Substitutions in a minibinder against arginase

The target was an arginase from Alphaproteobacteria.

Target sequence: MNANWLVTPFFFDERDERLKEAVPLPLSYTTNDSEGVVDRTPESLSKVHRPIADFVCSVVKQSRVPVSIAGDCAASLPVMAGLQRAGLEPILVWLDAHGDFNTLETSPSGFLGGMPLAMMVGRGDLLIAQKSGQTPVLEEDVWLIGARDLDPFEEVALGSSQINRRSLDSLDELVFDRQVYLHVDNDIIDAEDVPANNYPVPNGPSLSETIEKCMTFAARNSICAVSLSGWNGYLDHDGRTGRACQKLLSSIVSAAR

Starting binder sequence: VPKQRIPAEDLEILRQARNQDELLRAWLGTFAANPNLLEASVQLVRRVTLESLARIAREEAAR

This is the structural model for those sequences.
């Protein structure tokens, strides 16, 4: 895989410079040093998101594979926007312990980080996605992998959707005849192995199990983009979670065709 | 403010919901009324809400 790396050192509007530590040494990377993000409004977030879409589109047009690292899963929206701008319509494979399928109508807190997969497929308030340039993906083109910590109305919405749900155990059985965008929220991994996470979920697969499944999947499919989120550098005092993310990304890229 | 257990009356509102719209309002209202719940109480609210969703679905299917 000929990969170009982008680090967006933001969890929404909050800067986190340690996210660059997920890049495998000694690889070079581009940093998205966006200015003017001051809150979580769609206009403000677009200042973080638009550079991601620009990078992705440019990398794809050079026949290379973008690898995007960010603090939150809403950064997947501009990755998809960049792929779409480059004329791609990939299968979306979304690894996450959560559903990310809440909307403002179902979320008690209104937390935007619980909504990006819903936005991706055109559900809820779409202004964040629209300002990134993303247009809705077909629900049947989405594969949600490893979700084990869902809110009740999130379960309802997913159950009535066309989203394909699978466990991590079945990931290595999936082979697509289309290009794949692989998105990883690292909280899919058991909380014991990735403790520096904003929303850790226990009783998940180990890091080594996740690496094994992702490597087999990457070897059997045509990956057009990879993204990783969910790691919080401010919580990673011993660097263990950053090294886990680095190892996972390195393994995916090395196994990919 | 110390974290608190969910009041029994709030759980009962979730159990008594007659349809999905009432249950959604009770779900949102529970967290609005109780912004500082213990994690065990958060999980209990989730479980009770899922149980009420299943009951409502069975009652609707029987019509």

All structures and binding outcomes described here were predicted from models of the complex, and none was measured.

In the first trial, three changes were made to the binder: Arg46 to Lys, Leu50 to Pro and Leu53 to His. The predicted outcome was a steep decline in binding. In the starting design, these residues of helix 3 all met the target. Arg46 formed salt bridges with the target's Asp149 and Asp151 and a hydrogen bond to its Leu150 backbone, while both leucines rested on its Pro152. The variant could not be placed reliably. Proline tends to break helices and was a plausible cause, but its effect could not be separated from the others.

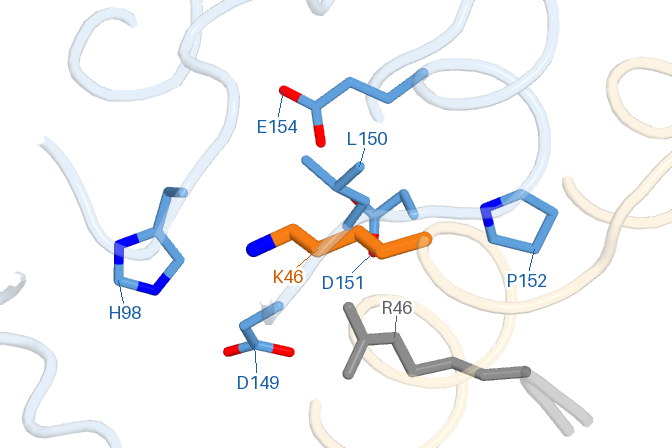
Arg46 to Lys, overlaid on the earlier pose, with the old side chain gray, the new one orange and target residues, including Asp149, Leu150 and Asp151, blue. Each close-up shows one of several predicted models, with close polar atoms joined by dashes; the description keeps to bonds found in a majority of the models.

In trial 2, the starting binder was altered in helix 2 by Leu24 to Tyr, Trp27 to Met and Leu28 to Val. Its modeled grip was greatly loosened. Trp27 had lain against the target's Pro108, Asp151, Pro152 and Phe153 and donated a hydrogen bond to the backbone of its Thr106, linking two stretches of the target chain. Leu24 had touched target Phe153, and Leu28 target Pro108. With all three replaced, no dependable binding mode emerged.

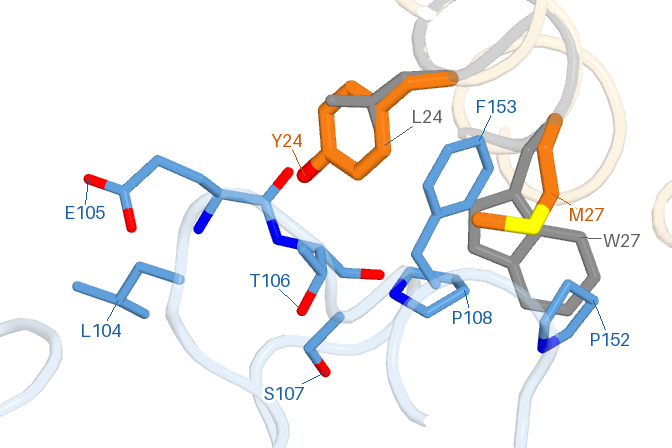
Trp27 to Met and Leu24 to Tyr, overlaid on the earlier pose near target Thr106, Pro108 and Phe153.

When Trp27 to Tyr was modeled alone in trial 3, the complex was strongly destabilized. The binder no longer had a well-defined position. Tyrosine is aromatic, but it exchanges the broad indole and its NH for a smaller ring tipped with a hydroxyl, which may have fitted poorly among the target's prolines and Phe153.

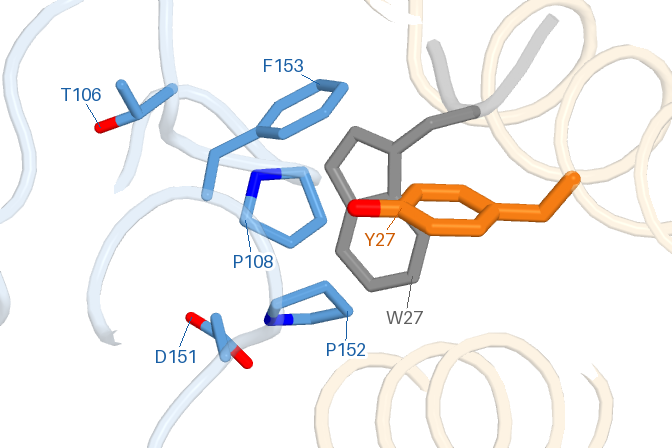
Trp27 to Tyr, with target Thr106, Pro108, Asp151, Pro152 and Phe153.

Trial 4 combined Arg46 to Tyr, Thr49 to Met and Leu53 to Gln, and was predicted to weaken binding severely. Tyrosine could not replace the charge that Arg46 offered the target's aspartates. Methionine lengthened the side chain where Thr49 had met target Pro152, and glutamine brought a polar group to the nonpolar patch of Pro152, Phe153 and Val156 beneath the binder's Leu53. Any of these could explain why no convincing complex formed.

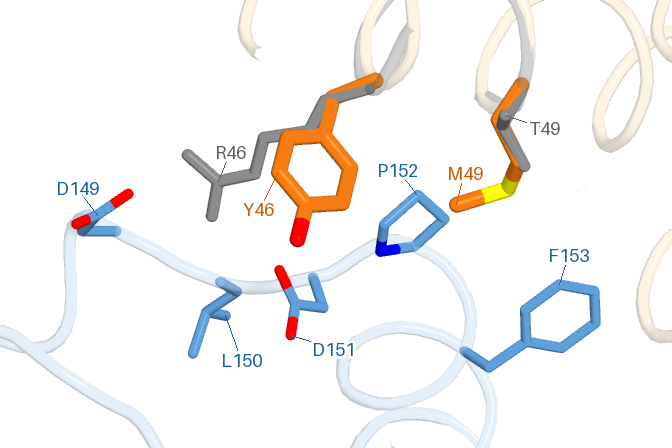
Arg46 to Tyr and Thr49 to Met, overlaid on the earlier pose near target Asp149, Asp151 and Pro152.

Trial 5 examined Leu24 to Arg. Predicted binding was essentially unaffected. Arginine lay against target Phe153 as leucine had, probably because its hydrocarbon stem can stand in for a nonpolar side chain. The binder's Leu28 also gained a contact with target Thr106, but the starting design remained the running best.

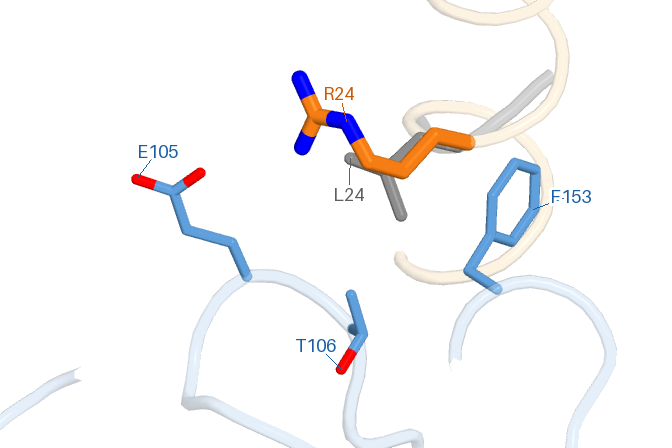
Leu24 to Arg, with target Glu105, Thr106 and Phe153.

The Leu44 to Glu variant of trial 6 was expected to bind more strongly than the running best. Neither side chain at this helix 3 position made lasting contact with the target, so the contacts did not explain the gain. Glutamate may simply have suited the binder's own surface better. The substitution was carried forward in the new running best.

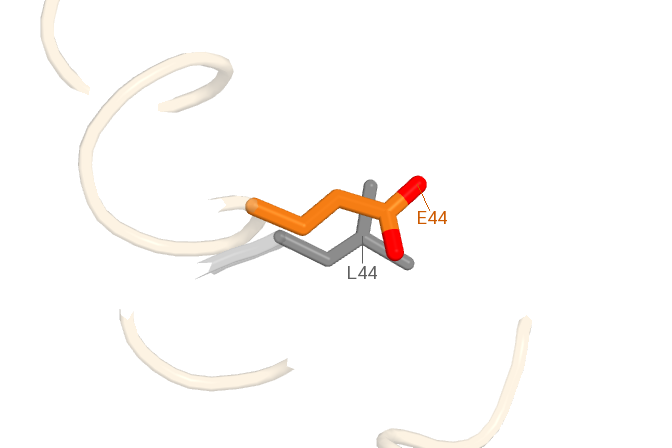
Leu44 to Glu, with no target residue near enough to be drawn.

In trial 7, the changes were Leu24 to Phe, Thr49 to Val and Leu53 to Ile. The computed outcome was a large decline in binding. The original residues had together covered the target's Pro152, Phe153 and Val156, and although every replacement was nonpolar, the variant's placement was uncertain. Shape may therefore have mattered as well as hydrophobicity: phenylalanine is bulkier than leucine, and isoleucine branches closer to the backbone.

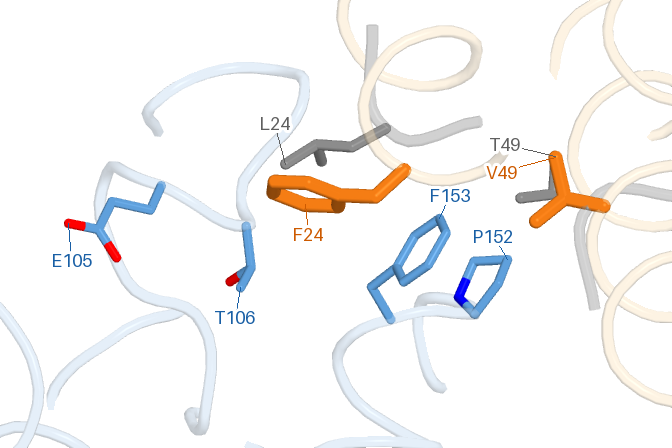
Leu24 to Phe and Thr49 to Val, with target Glu105, Thr106, Pro152 and Phe153.

For trial 8, the binder was altered by Leu23 to Ile, Trp27 to Asn and Thr49 to Ile. Its predicted hold became much looser. Leu23, in helix 2, had leaned on target Phe153, and Thr49 on target Pro152. Asparagine is far too small to cover the surface that Trp27 had spanned, a likely reason that no clear complex emerged, though either isoleucine could have contributed.

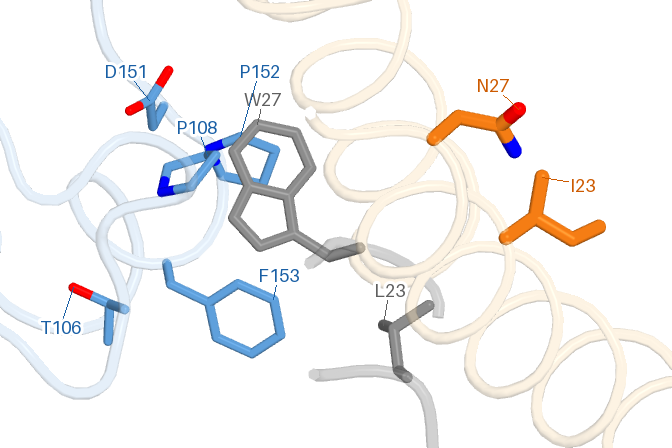
Trp27 to Asn and Leu23 to Ile, overlaid on the earlier pose near target Pro108, Pro152 and Phe153.

When Leu23 to Ser, Leu50 to Phe and Leu53 to Arg were modeled in trial 9, the complex was badly destabilized. These leucines had supplied nonpolar contacts around the target's Pro152 and Phe153. A small polar group, a bulky ring and a charge presumably disrupted that fit in some combination, but the model was too uncertain to show how.

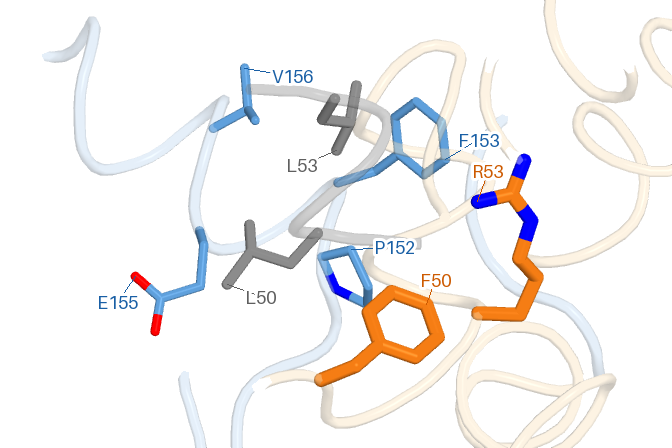
Leu50 to Phe and Leu53 to Arg, overlaid on the earlier pose near target Pro152, Phe153, Glu155 and Val156.

Trial 10 repeated Leu24 to Arg, now alongside Glu44, and the substitution was predicted to weaken binding. Arg24 kept the contact with target Phe153 and added a hydrogen bond to the backbone of target Glu105, while Leu28 again gained target Thr106. However, Arg46 lost a contact that it made with target Pro152 in the running best. That loss may have outweighed the gains, and the variant was set aside.

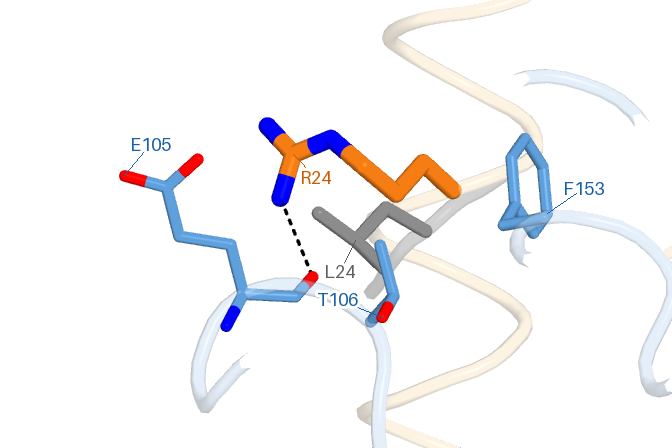
Leu24 to Arg, beside target Glu105, Thr106 and Phe153.

Trial 11 examined Leu23 to His, Leu28 to Met and Leu50 to Phe. Computed binding was sharply diminished. In the running best, Leu28 only grazed the target loop from Glu105 to Pro108, whereas Leu23 and Leu50 sat against target Phe153 and Pro152, respectively. The polar histidine and bulky phenylalanine were thus the likelier causes, although there was no trustworthy structure to confirm this.

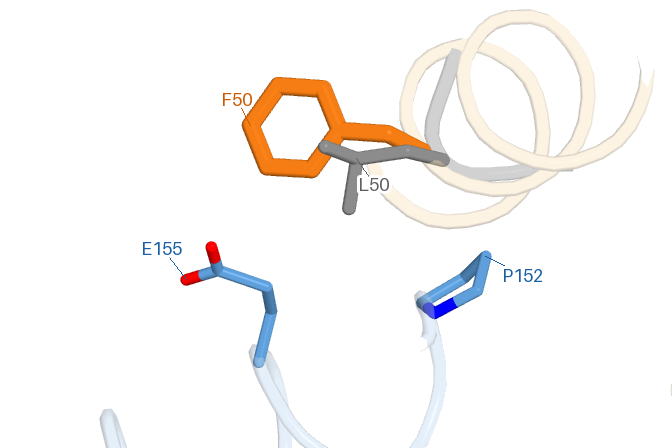
Leu50 to Phe, overlaid on the earlier pose near target Pro152 and Glu155.

The Gln43 to Met variant of trial 12 was expected to bind about as well as the running best. Gln43, in helix 3, had only brushed target Asp149, and methionine made no persistent contact. Little appeared to depend on this peripheral position, and the substitution was not kept.

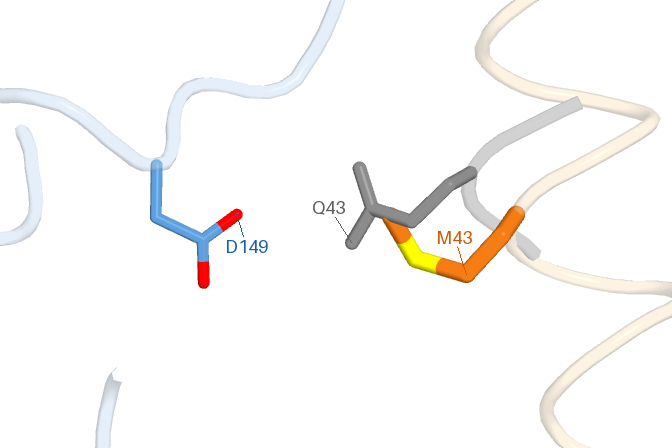
Gln43 to Met, with target Asp149.

In trial 13, three changes were made to helix 2: Leu24 to Phe, Trp27 to Lys and Leu28 to Asp. The result was a steep fall in predicted binding. A flexible, charged chain replaced the flat indole between the target's Pro108 and Phe153, and aspartate put a negative charge near the loop bearing target Glu105. Either could have left the binder without a settled position, as could the larger residue at 24.

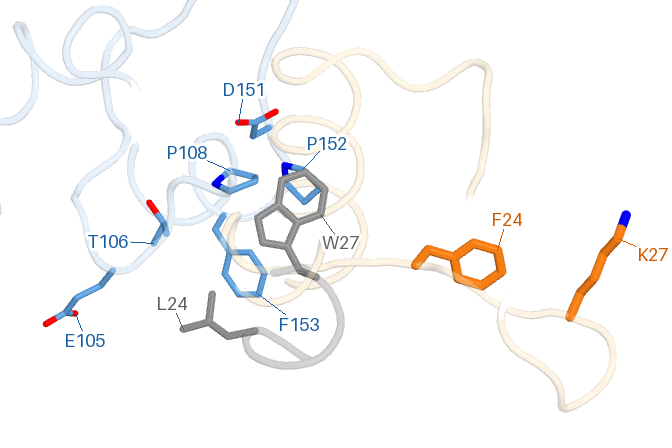
Trp27 to Lys and Leu24 to Phe, overlaid on the earlier pose near target Thr106, Pro108 and Phe153.

In trial 14, the binder was altered only by Leu53 to Asp. Its modeled grip was greatly loosened. Leucine had covered the target's Pro152, Phe153 and Val156, whereas the variant found no reliable fit. Burying a short, charged side chain against nonpolar groups is costly, so the result suggested that position 53 needed to be hydrophobic.

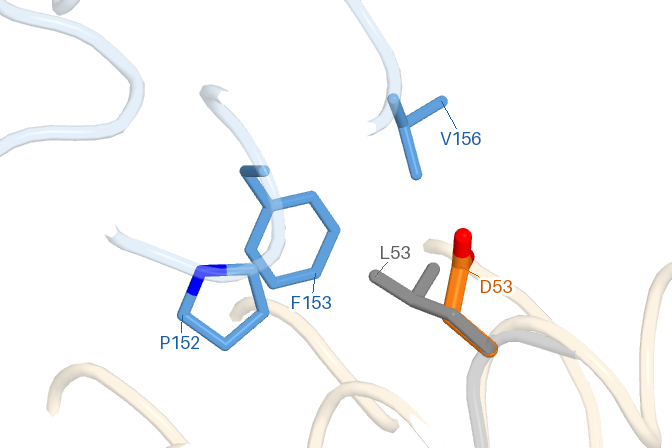
Leu53 to Asp, overlaid on the earlier pose near target Pro152, Phe153 and Val156.

When Ile13 to Arg, Leu24 to Arg and Leu50 to Arg were modeled in trial 15, the complex was greatly stabilized. Arg50 preserved leucine's contact with target Pro152 and added a salt bridge to target Glu155 and a hydrogen bond to the backbone of target Leu150. Arg24 stayed against target Phe153 and bonded to the backbone of target Glu105. Elsewhere, Leu28 settled onto the target's Glu105 and Thr106, and Thr49 reached its Phe153. Position 13, in helix 1, had no sustained contact before or after.

Arg50 offered an attractive explanation, since its stem could cover the proline while its charged tip met an acidic neighbor, and Arg24 alone had not helped. Neither Arg50 nor Arg13 was tested alone, however, so the gain belonged to the combination. All three substitutions entered the running best.

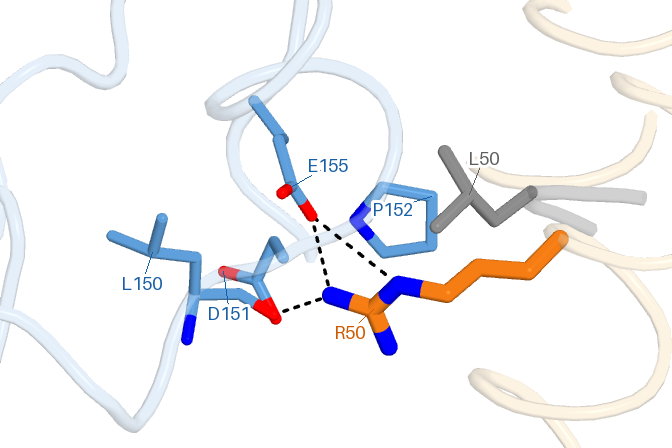
Leu50 to Arg, with target Leu150, Asp151, Pro152 and Glu155.

In trial 16, Trp27 to Phe was predicted to leave binding about as it was. Phenylalanine retained contact with the target's Pro108, Pro152 and Phe153 but gave up its Asp151 and the hydrogen bond to its Thr106. In this design, a nonpolar ring therefore seemed sufficient. Tyrosine's poor showing in trial 3 may have reflected its hydroxyl, or the fewer supporting contacts of the starting design. Trp27 was retained.

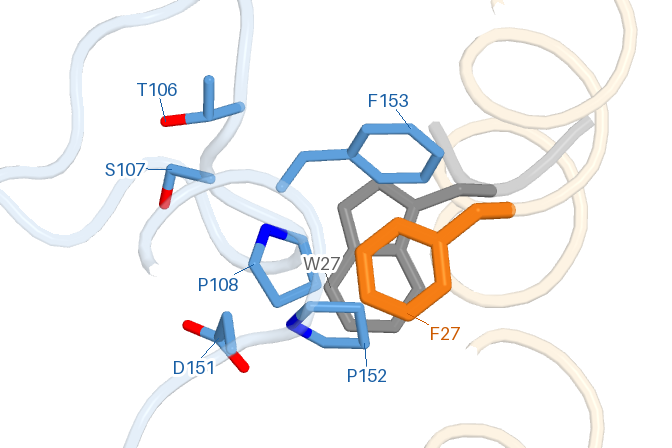
Trp27 to Phe, with target Thr106, Pro108, Pro152 and Phe153.

Trial 17 examined Leu28 to Phe, Phe31 to Asp and Leu53 to Phe. Predicted binding was greatly diminished. Phe31, in helix 2, had rested on target Pro108, a nonpolar contact that aspartate is ill suited to make. The new rings may also have crowded target Glu105 and Thr106 at position 28, or the patch around target Val156 at position 53. The variant could not be positioned with any certainty, and these effects remained unseparated.

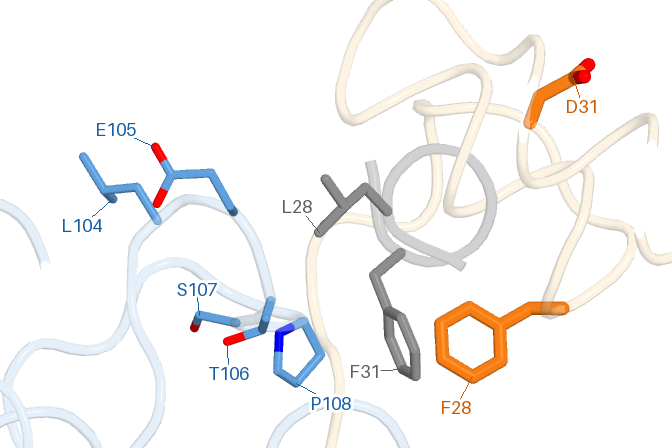
Leu28 to Phe and Phe31 to Asp, overlaid on the earlier pose near the target's Leu104 through Pro108.

The best design overall came from trial 15. It carried Ile13 to Arg, Leu24 to Arg, Leu44 to Glu and Leu50 to Arg, and was predicted to bind far better than the starting design, with a confidently modeled interface.

Final binder sequence: VPKQRIPAEDLERLRQARNQDELRRAWLGTFAANPNLLEASVQEVRRVTRESLARIAREEAAR

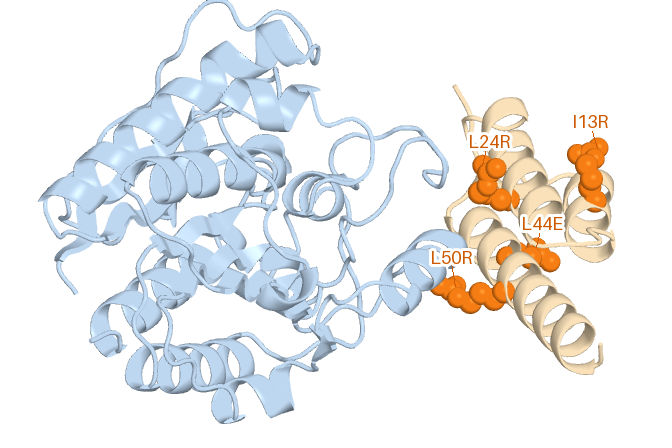
The whole final complex, with the target pale blue, the binder pale orange and the side chains that differ from the start as orange spheres.

The predictions favored a binder that covered the target's Pro108, Pro152, Phe153 and Val156 with closely fitting, largely nonpolar side chains from helices 2 and 3. Position 27 called for tryptophan or, at least in the final design, phenylalanine, and position 53 was best served by leucine. Leu23, Leu28, Phe31 and Thr49 completed this surface, although they were changed only in groups. At the acidic border, the models favored Arg46 facing target Asp149 and Asp151, and Arg50 facing target Glu155. Arg24, which reached the backbone of target Glu105, was favored only in company with Arg13 and Arg50, while Glu44 helped without steadily touching the target.

The predictions argued most directly against aspartate at 53 and, in the starting design, tyrosine at 27. They also disfavored every combination that removed Arg46 or replaced three interface residues at once, even with similar side chains. The preferred pattern kept the nonpolar center intact and added long, positively charged side chains around its edge.